This site on the probable cat1 operon transcriptional activator of Acinetobacter lwoffii posed a mixed chemical problem: acidic, basic and amide side chains lay among a few nonpolar ones, across a helix and its neighboring loops and strand. All structures and binding effects described here were predicted by computation, not measured.

Target: MDLRQFRYFVAVARERNFTRAARQLNIAQPPLSRQIQLLEEEVGVPLLIRNSRPVQLTDAGRLFFEQAIQVLGRVEQMQAATRRVGLHQRSVLSIGFVASTLYGVLPTLMRKLRQHAPELDIQMVELMSVQQIQAINEGRIDIGFGRVHHSDPNVSSIVLHEERLAVALPMESPMARESTPLPVHQLAGEKLIVYPKEPRPGFADQVLNILDRHDVQPGQVMEVREIQTALGLVAAEFGVCVIPASARQMRHDVHYRLIDGDRATSPVIVSHRANDSSKYISLTKQLIREMYAEHPAWLDTHN

Starting minibinder, 67 residues: MLELIDEIVSRHDLDKIKEGEYVELEEFEEDGNEYIVVANRMDGKFWVSLHVRDEEGNLQYFRKTYN

Predicted complex (target, then binder):
Amino acid sequence: MDLRQFRYFVAVARERNFTRAARQLNIAQPPLSRQIQLLEEEVGVPLLIRNSRPVQLTDAGRLFFEQAIQVLGRVEQMQAATRRVGLHQRSVLSIGFVASTLYGVLPTLMRKLRQHAPELDIQMVELMSVQQIQAINEGRIDIGFGRVHHSDPNVSSIVLHEERLAVALPMESPMARESTPLPVHQLAGEKLIVYPKEPRPGFADQVLNILDRHDVQPGQVMEVREIQTALGLVAAEFGVCVIPASARQMRHDVHYRLIDGDRATSPVIVSHRANDSSKYISLTKQLIREMYAEHPAWLDTHN
Amino acid sequence: MLELIDEIVSRHDLDKIKEGEYVELEEFEEDGNEYIVVANRMDGKFWVSLHVRDEEGNLQYFRKTYN
Repeated sequence: MDLRQFRYFVAVARERNFTRAARQLNIAQPPLSRQIQLLEEEVGVPLLIRNSRPVQLTDAGRLFFEQAIQVLGRVEQMQAATRRVGLHQRSVLSIGFVASTLYGVLPTLMRKLRQHAPELDIQMVELMSVQQIQAINEGRIDIGFGRVHHSDPNVSSIVLHEERLAVALPMESPMARESTPLPVHQLAGEKLIVYPKEPRPGFADQVLNILDRHDVQPGQVMEVREIQTALGLVAAEFGVCVIPASARQMRHDVHYRLIDGDRATSPVIVSHRANDSSKYISLTKQLIREMYAEHPAWLDTHN
Repeated sequence: MLELIDEIVSRHDLDKIKEGEYVELEEFEEDGNEYIVVANRMDGKFWVSLHVRDEEGNLQYFRKTYN
């Protein structure tokens, strides 16, 4: 069993079609099908349901697909790391993040990392929370900062804190006449803008679930792709938008109020490969602990 | 639409969802509408939502709680 067979199987599983997978791989279909058959023979069980249209995975095939992606990702990591050593290049730490974490933990962390490890090349990759889990497994990022928990046995995740939510309001809204926390039930019937539209689950689902747990039914719900679009539409008076409290500085032409309600919060979650013993992961985790012990202003949202 | 949520939930093992976790159960299209079903576990309960987008982009939101 070899890496070519893994790549072939992964391509067929993604395309759900042998002809499209062969085209993607720049090979003919007969050798593709033969290599997958040989893989199945060596594993000892079928991985595909070949008579299905579209092509479907067996239960064993789904497990193999998930494991094959991880193996291929680690091979790419090994090749990149070997090349960096051979070329005498800098060590790299790739950090995945959702945009709202740039208003909290990340800027300070990145400054401290640069101070403590000036040789380190920090690469930032904007990824939605669920995309970070796949990116960790594939080796595209080393550590991720997200908000939506999605379990993976090969990924270690820690909730750093629960961040209060705020509502962004048009300046002319009656609710914008006050700056005190807004009782969550006052969002009942409001035109609600949520983000991201995709991928799901995402921050939009957290917001809607919080309203649901408080028996709050919004009015019309509008989905947009990202927080900047949502806040622009609030400024244009299309509705209101729930955001993490740390993001309250993104626009000056909207009004912000913290939301008052039981666990009306969104976590900040750090994730990395479960068995990653890199000194840079250890340093990052140490710096995070030190930063939180200092009680930074973006952490304290009780006012 | 609550009966559709029941049908979809019946073919998934909600007990695999960990506390605080959000999981997409299903996503499909039917008669020009997009359907997305998301589940969350909180306080030992399962909060399931069905999101229905029509061809015009209007969103309807349905929910049901399970123990």

## Variant 1: H51→F

Binder H51, on strand 3, hydrogen-bonded to target R200. When H51→F was introduced, the predicted complex was far weaker, and the starting sequence remained the working design. The variant could not be placed reliably. A larger, wholly nonpolar ring may have suited these charged surroundings poorly.

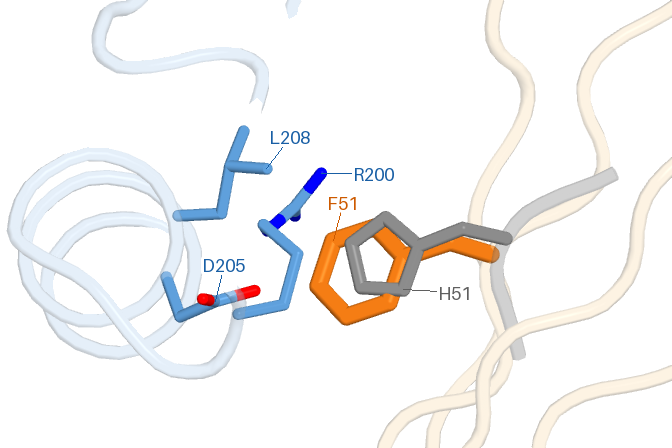
H51→F near target R200, D205 and L208, with the old side chain gray, the new one orange and target residues blue. These views use one predicted model apiece and draw its polar contacts as dashes; some don't hold up in repeat predictions, and the text doesn't count them.

## Variant 2: Y22→N

On strand 1, binder Y22 nestled against target V148, P201, D205, Q206 and N209, hydrogen-bonding to N209 and, backbone to backbone, to H149. With Y22→N, the modelled hold loosened greatly, and the change was dropped. No dependable arrangement emerged. A small amide probably could not cover the surface that the ring had.

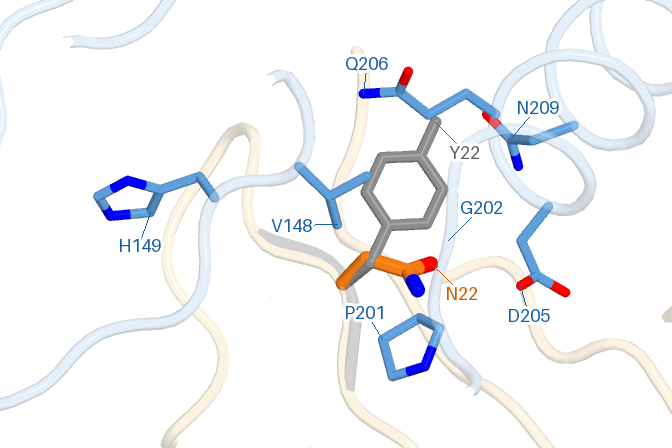
Y22→N, overlaid on the earlier pose, among target V148, P201 and N209.

## Variant 3: D43→Q and L59→Y

Binder loop residue D43 formed a salt bridge with target R263, while L59, on strand 4, lay against target V221 and E223. For this pair, the predicted binding verdict was strongly unfavorable, and neither change was kept. The binder's placement became uncertain. Lost charge, added bulk or both could have been responsible.

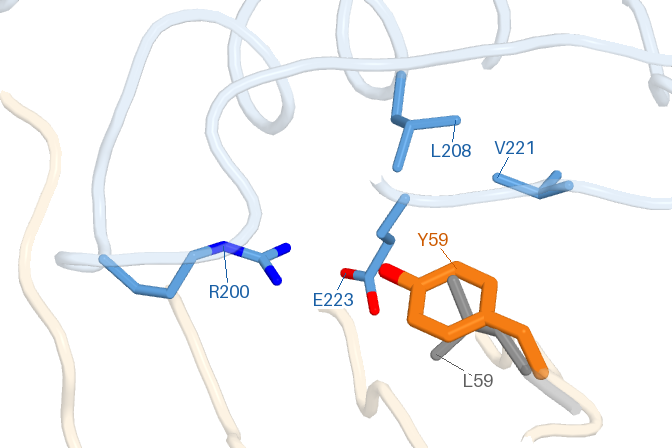
L59→Y, overlaid on the earlier pose, near target V221 and E223.

## Variant 4: N40→A

Binder N40, on strand 2, rested against target N209. Under N40→A, predicted affinity went up, and this became the working design. Alanine only grazed N209, and binder R53 lost a close like-charge approach to target K197. A smaller side chain may have let the sheet settle more comfortably against the helix.

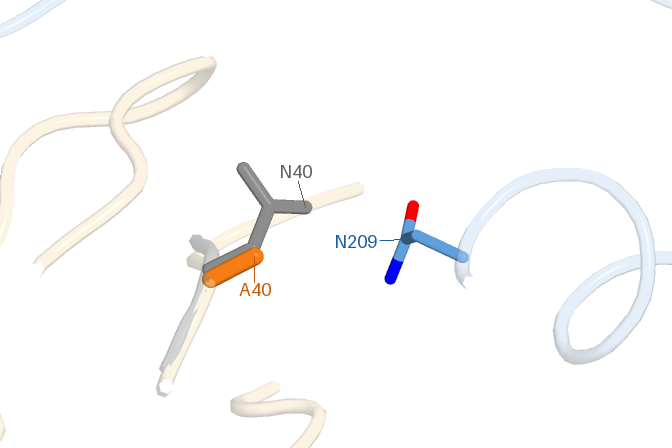
N40→A beside target N209.

## Variant 5: Y22→A and D43→S

Binder Y22 still covered the target patch around V148 and P201, and binder D43 paired with target R263. When Y22→A and D43→S were introduced, the computed complex was far weaker, and both were discarded. No trustworthy geometry resulted. Removing the ring and the charge together probably cost packing and attraction, in unknown shares.

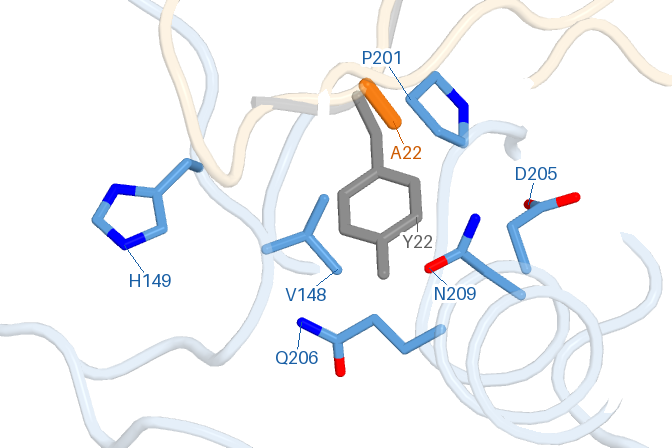
Y22→A, overlaid on the earlier pose, among target V148, P201 and Q206.

## Variant 6: V38→I and W47→Y

Binder V38, on strand 2, touched target D205, and W47, on strand 3, leaned on target D212 and R213. With V38→I and W47→Y, the predicted hold tightened, and both entered the working design.

I38 reached target P201 as well as D205, while Y47 kept the tryptophan's partners. Elsewhere, binder R63 gained contact with target Q217, and binder I36 left target R200. Isoleucine's extra carbon plausibly filled a gap, though this variant could not separate the changes.

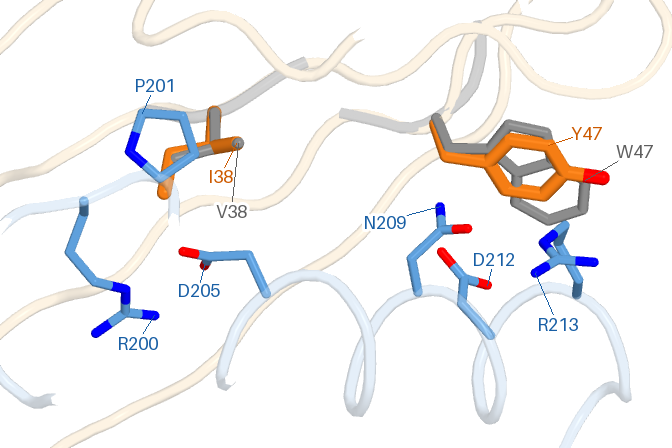
W47→Y and V38→I near target P201, D205, D212 and R213.

## Variant 7: G20→A and Y22→A

On strand 1, binder G20 just brushed target H149, whose backbone bonded to that of the broadly packed binder Y22. For the two alanines, the computed binding verdict was strongly unfavorable, and the working design stood. No reliable complex was found. Losing the ring was again a likely cause, leaving the effect of G20→A unknown.

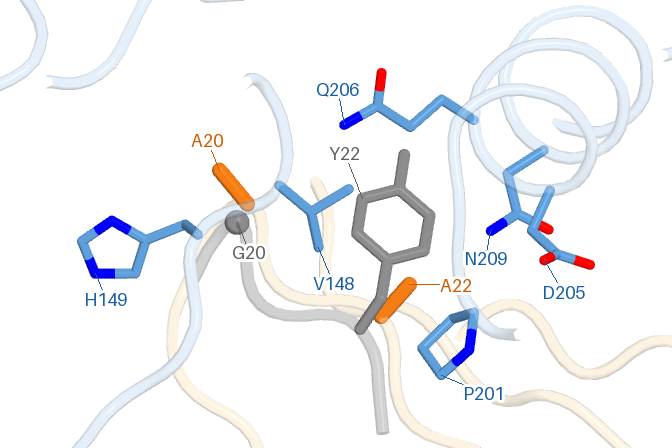
Y22→A and G20→A near target V148, H149 and P201.

## Variant 8: E21→M and A40→E

Binder E21, on strand 1, lay along target H149, H150 and S151, hydrogen-bonding to the serine's backbone and side chain. Binder A40 scarcely met target N209. Under E21→M and A40→E, predicted affinity went down sharply, and neither was retained.

The new contacts could not be established. Methionine presumably could not replace glutamate's hydrogen bonds, and a longer, charged residue at position 40 may have crowded the helix.

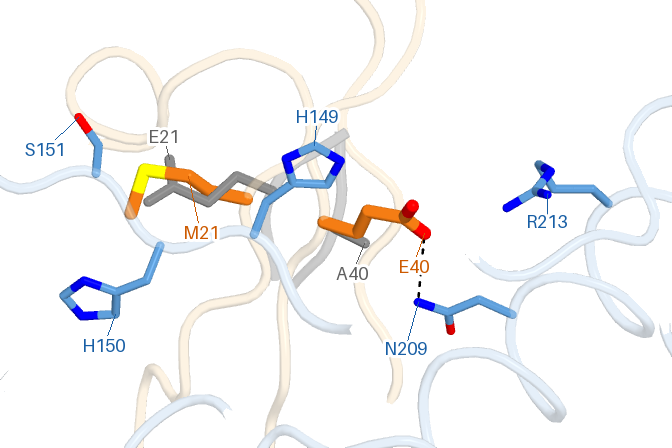
E21→M and A40→E near target H149, H150, S151 and N209.

## Variant 9: E24→K and Y61→R

Binder E24, on strand 1, skimmed target R200 and P201, while Y61, on strand 4, sat against target L208. When E24→K and Y61→R were introduced, the modelled complex was tighter, and both were carried forward.

K24 remained peripheral. R61 kept the L208 contact and added a salt bridge to target D212, whose backbone gained a hydrogen bond from binder R63. In exchange, binder Y47 left D212, and binder H51 and R63 lost hydrogen bonds to target R200 and V216, respectively. Arginine's nonpolar stem and charged tip seemed suited to a leucine beside an aspartate, although K24 may also have contributed.

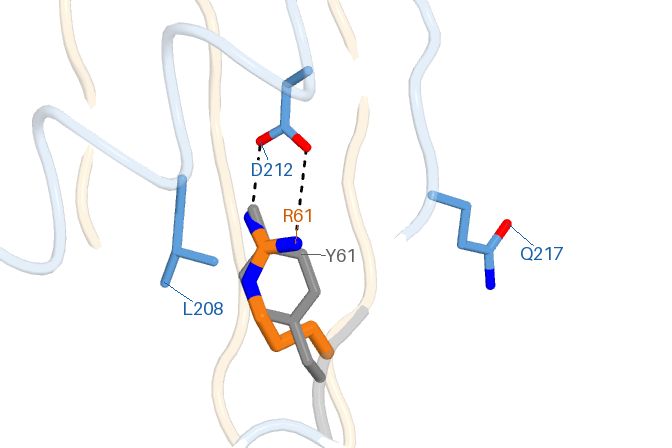
Y61→R near target L208, D212 and Q217.

## Variant 10: I38→V and D43→E

Binder I38 touched target P201 and D205, and binder D43 bridged to target R263. With I38→V and D43→E, the predicted hold was essentially unchanged, so the working design stayed. V38 lost P201, whereas E43 kept the salt bridge and also pressed against R263. The effects may have cancelled, or both may have been small.

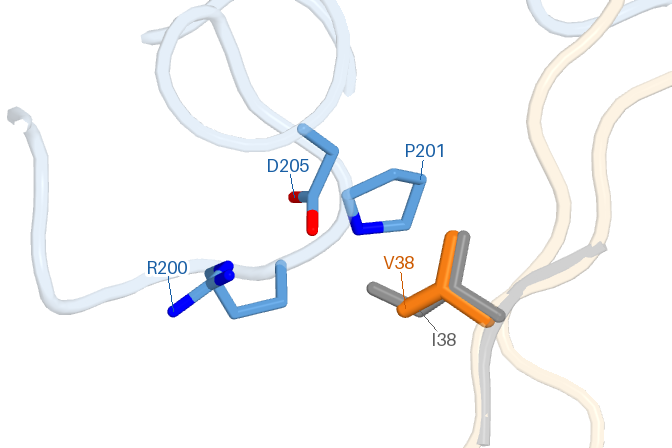
I38→V near target R200, P201 and D205.

## Variant 11: K18→N and R63→K

Binder loop residue K18 touched target S151. On strand 4, binder R63 engaged target D212 through packing, a salt bridge and a hydrogen bond to its backbone. For K18→N with R63→K, the predicted binding verdict was about neutral, and neither was adopted.

N18 hydrogen-bonded to S151, and K63 kept the packing and salt bridge. The bond to the D212 backbone disappeared, as did one between binder Y22's backbone and target H150. Preserving the charge pair may have been enough.

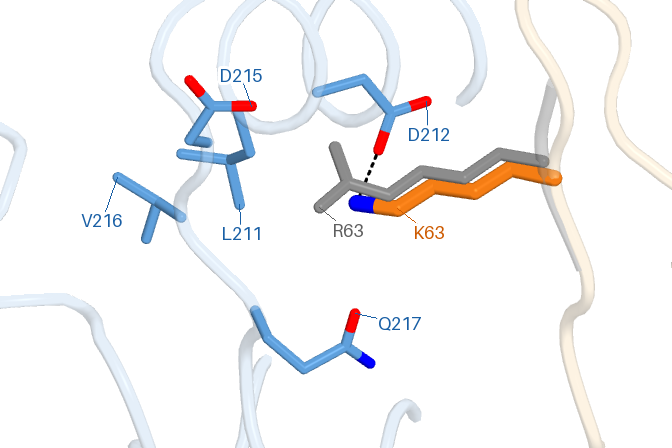
R63→K near target D212, V216 and Q217.

## Variant 12: Y22→W and R53→F

Binder Y22 occupied its patch around target P201. On strand 3, binder R53 touched target K197, bonded to its backbone, and formed salt bridges with target E198 and E223, despite nearby R200. Under Y22→W and R53→F, computed affinity fell steeply, and both were rejected.

W22 preserved the tyrosine's contacts, but F53 hardly reached E223. The loss of arginine's polar network was the likelier explanation, though a cost from tryptophan could not be excluded.

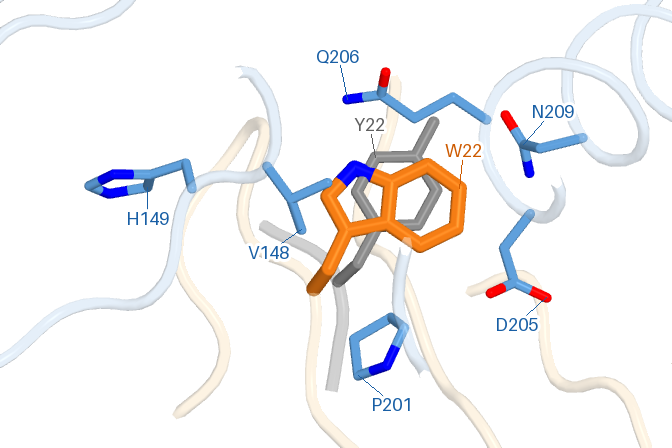
Y22→W among target V148, H149, P201 and N209.

## Variant 13: Y22→K

Besides packing with its ring, binder Y22 used its backbone to bond to target H149 and H150. When Y22→K was introduced, the predicted complex was weaker, and tyrosine stayed. K22 touched target P201, D205 and Q206 and hydrogen-bonded to N209, but lost V148 and both backbone bonds. A long, flexible chain apparently replaced the ring only in part.

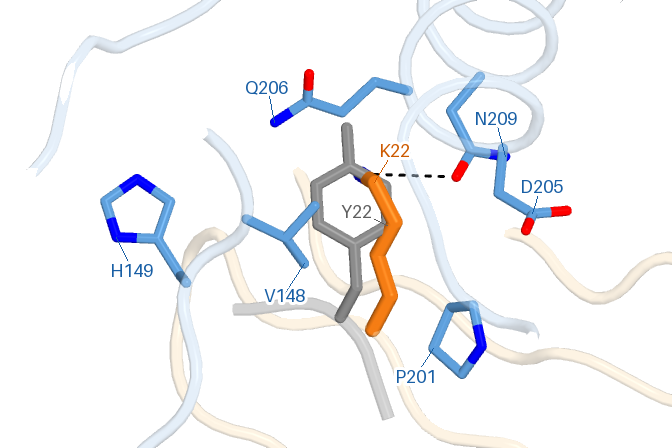
Y22→K among target P201, D205, Q206 and N209.

## Variant 14: I38→E

Binder I38 lay against target P201 and D205. With I38→E, the modelled hold loosened greatly, and the change was set aside. E38 kept P201 and gained a salt bridge to target R200, but sat close to the acidic D205. Binder Y22 also lost its backbone bonds to target H149 and H150. Repulsion and that disturbance probably outweighed the new charge pair.

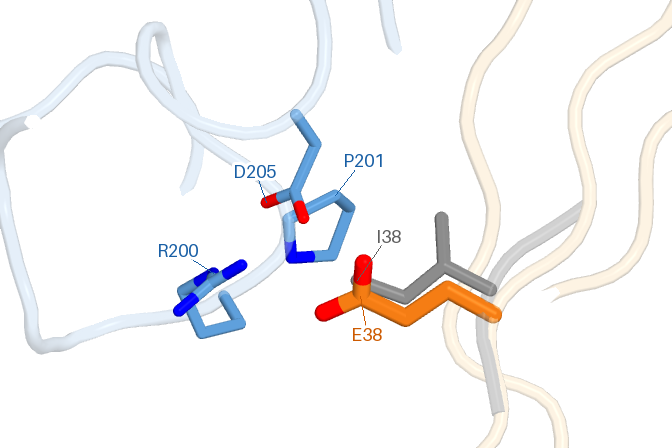
I38→E near target R200, P201 and D205.

## What the predictions favored

The best design carried N40→A, V38→I, W47→Y, E24→K and Y61→R. Its interface was modelled with confidence, and it was predicted to bind far better than the start.

Final sequence: MLELIDEIVSRHDLDKIKEGEYVKLEEFEEDGNEYIVIAARMDGKFYVSLHVRDEEGNLQRFRKTYN

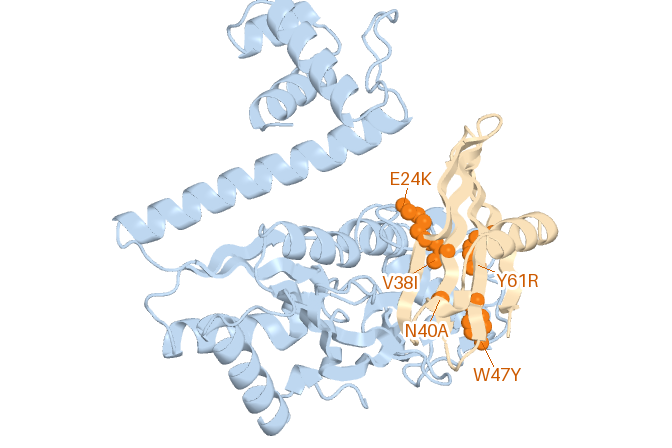
The final complex, with the target pale blue, the binder pale orange and changed side chains as orange spheres.

The predictions favored tyrosine at binder position 22, spanning the target's loops and helix, with hydrogen-bonding E21 beside it. Facing the helix, they favored a small residue at 40, a branched nonpolar one at 38 and an aromatic ring at 47, while leucine at 59 met the target strand. Charge pairs completed the interface: R53 with target E198 and E223, an acid at 43 with target R263, and basic residues at 61 and 63 with target D212.

They argued against small or flexible replacements at 22, phenylalanine at 51 and an acid at 38. R53→F, E21→M, A40→E, L59→Y and neutral residues at 43 also looked risky, although each was seen only alongside another change.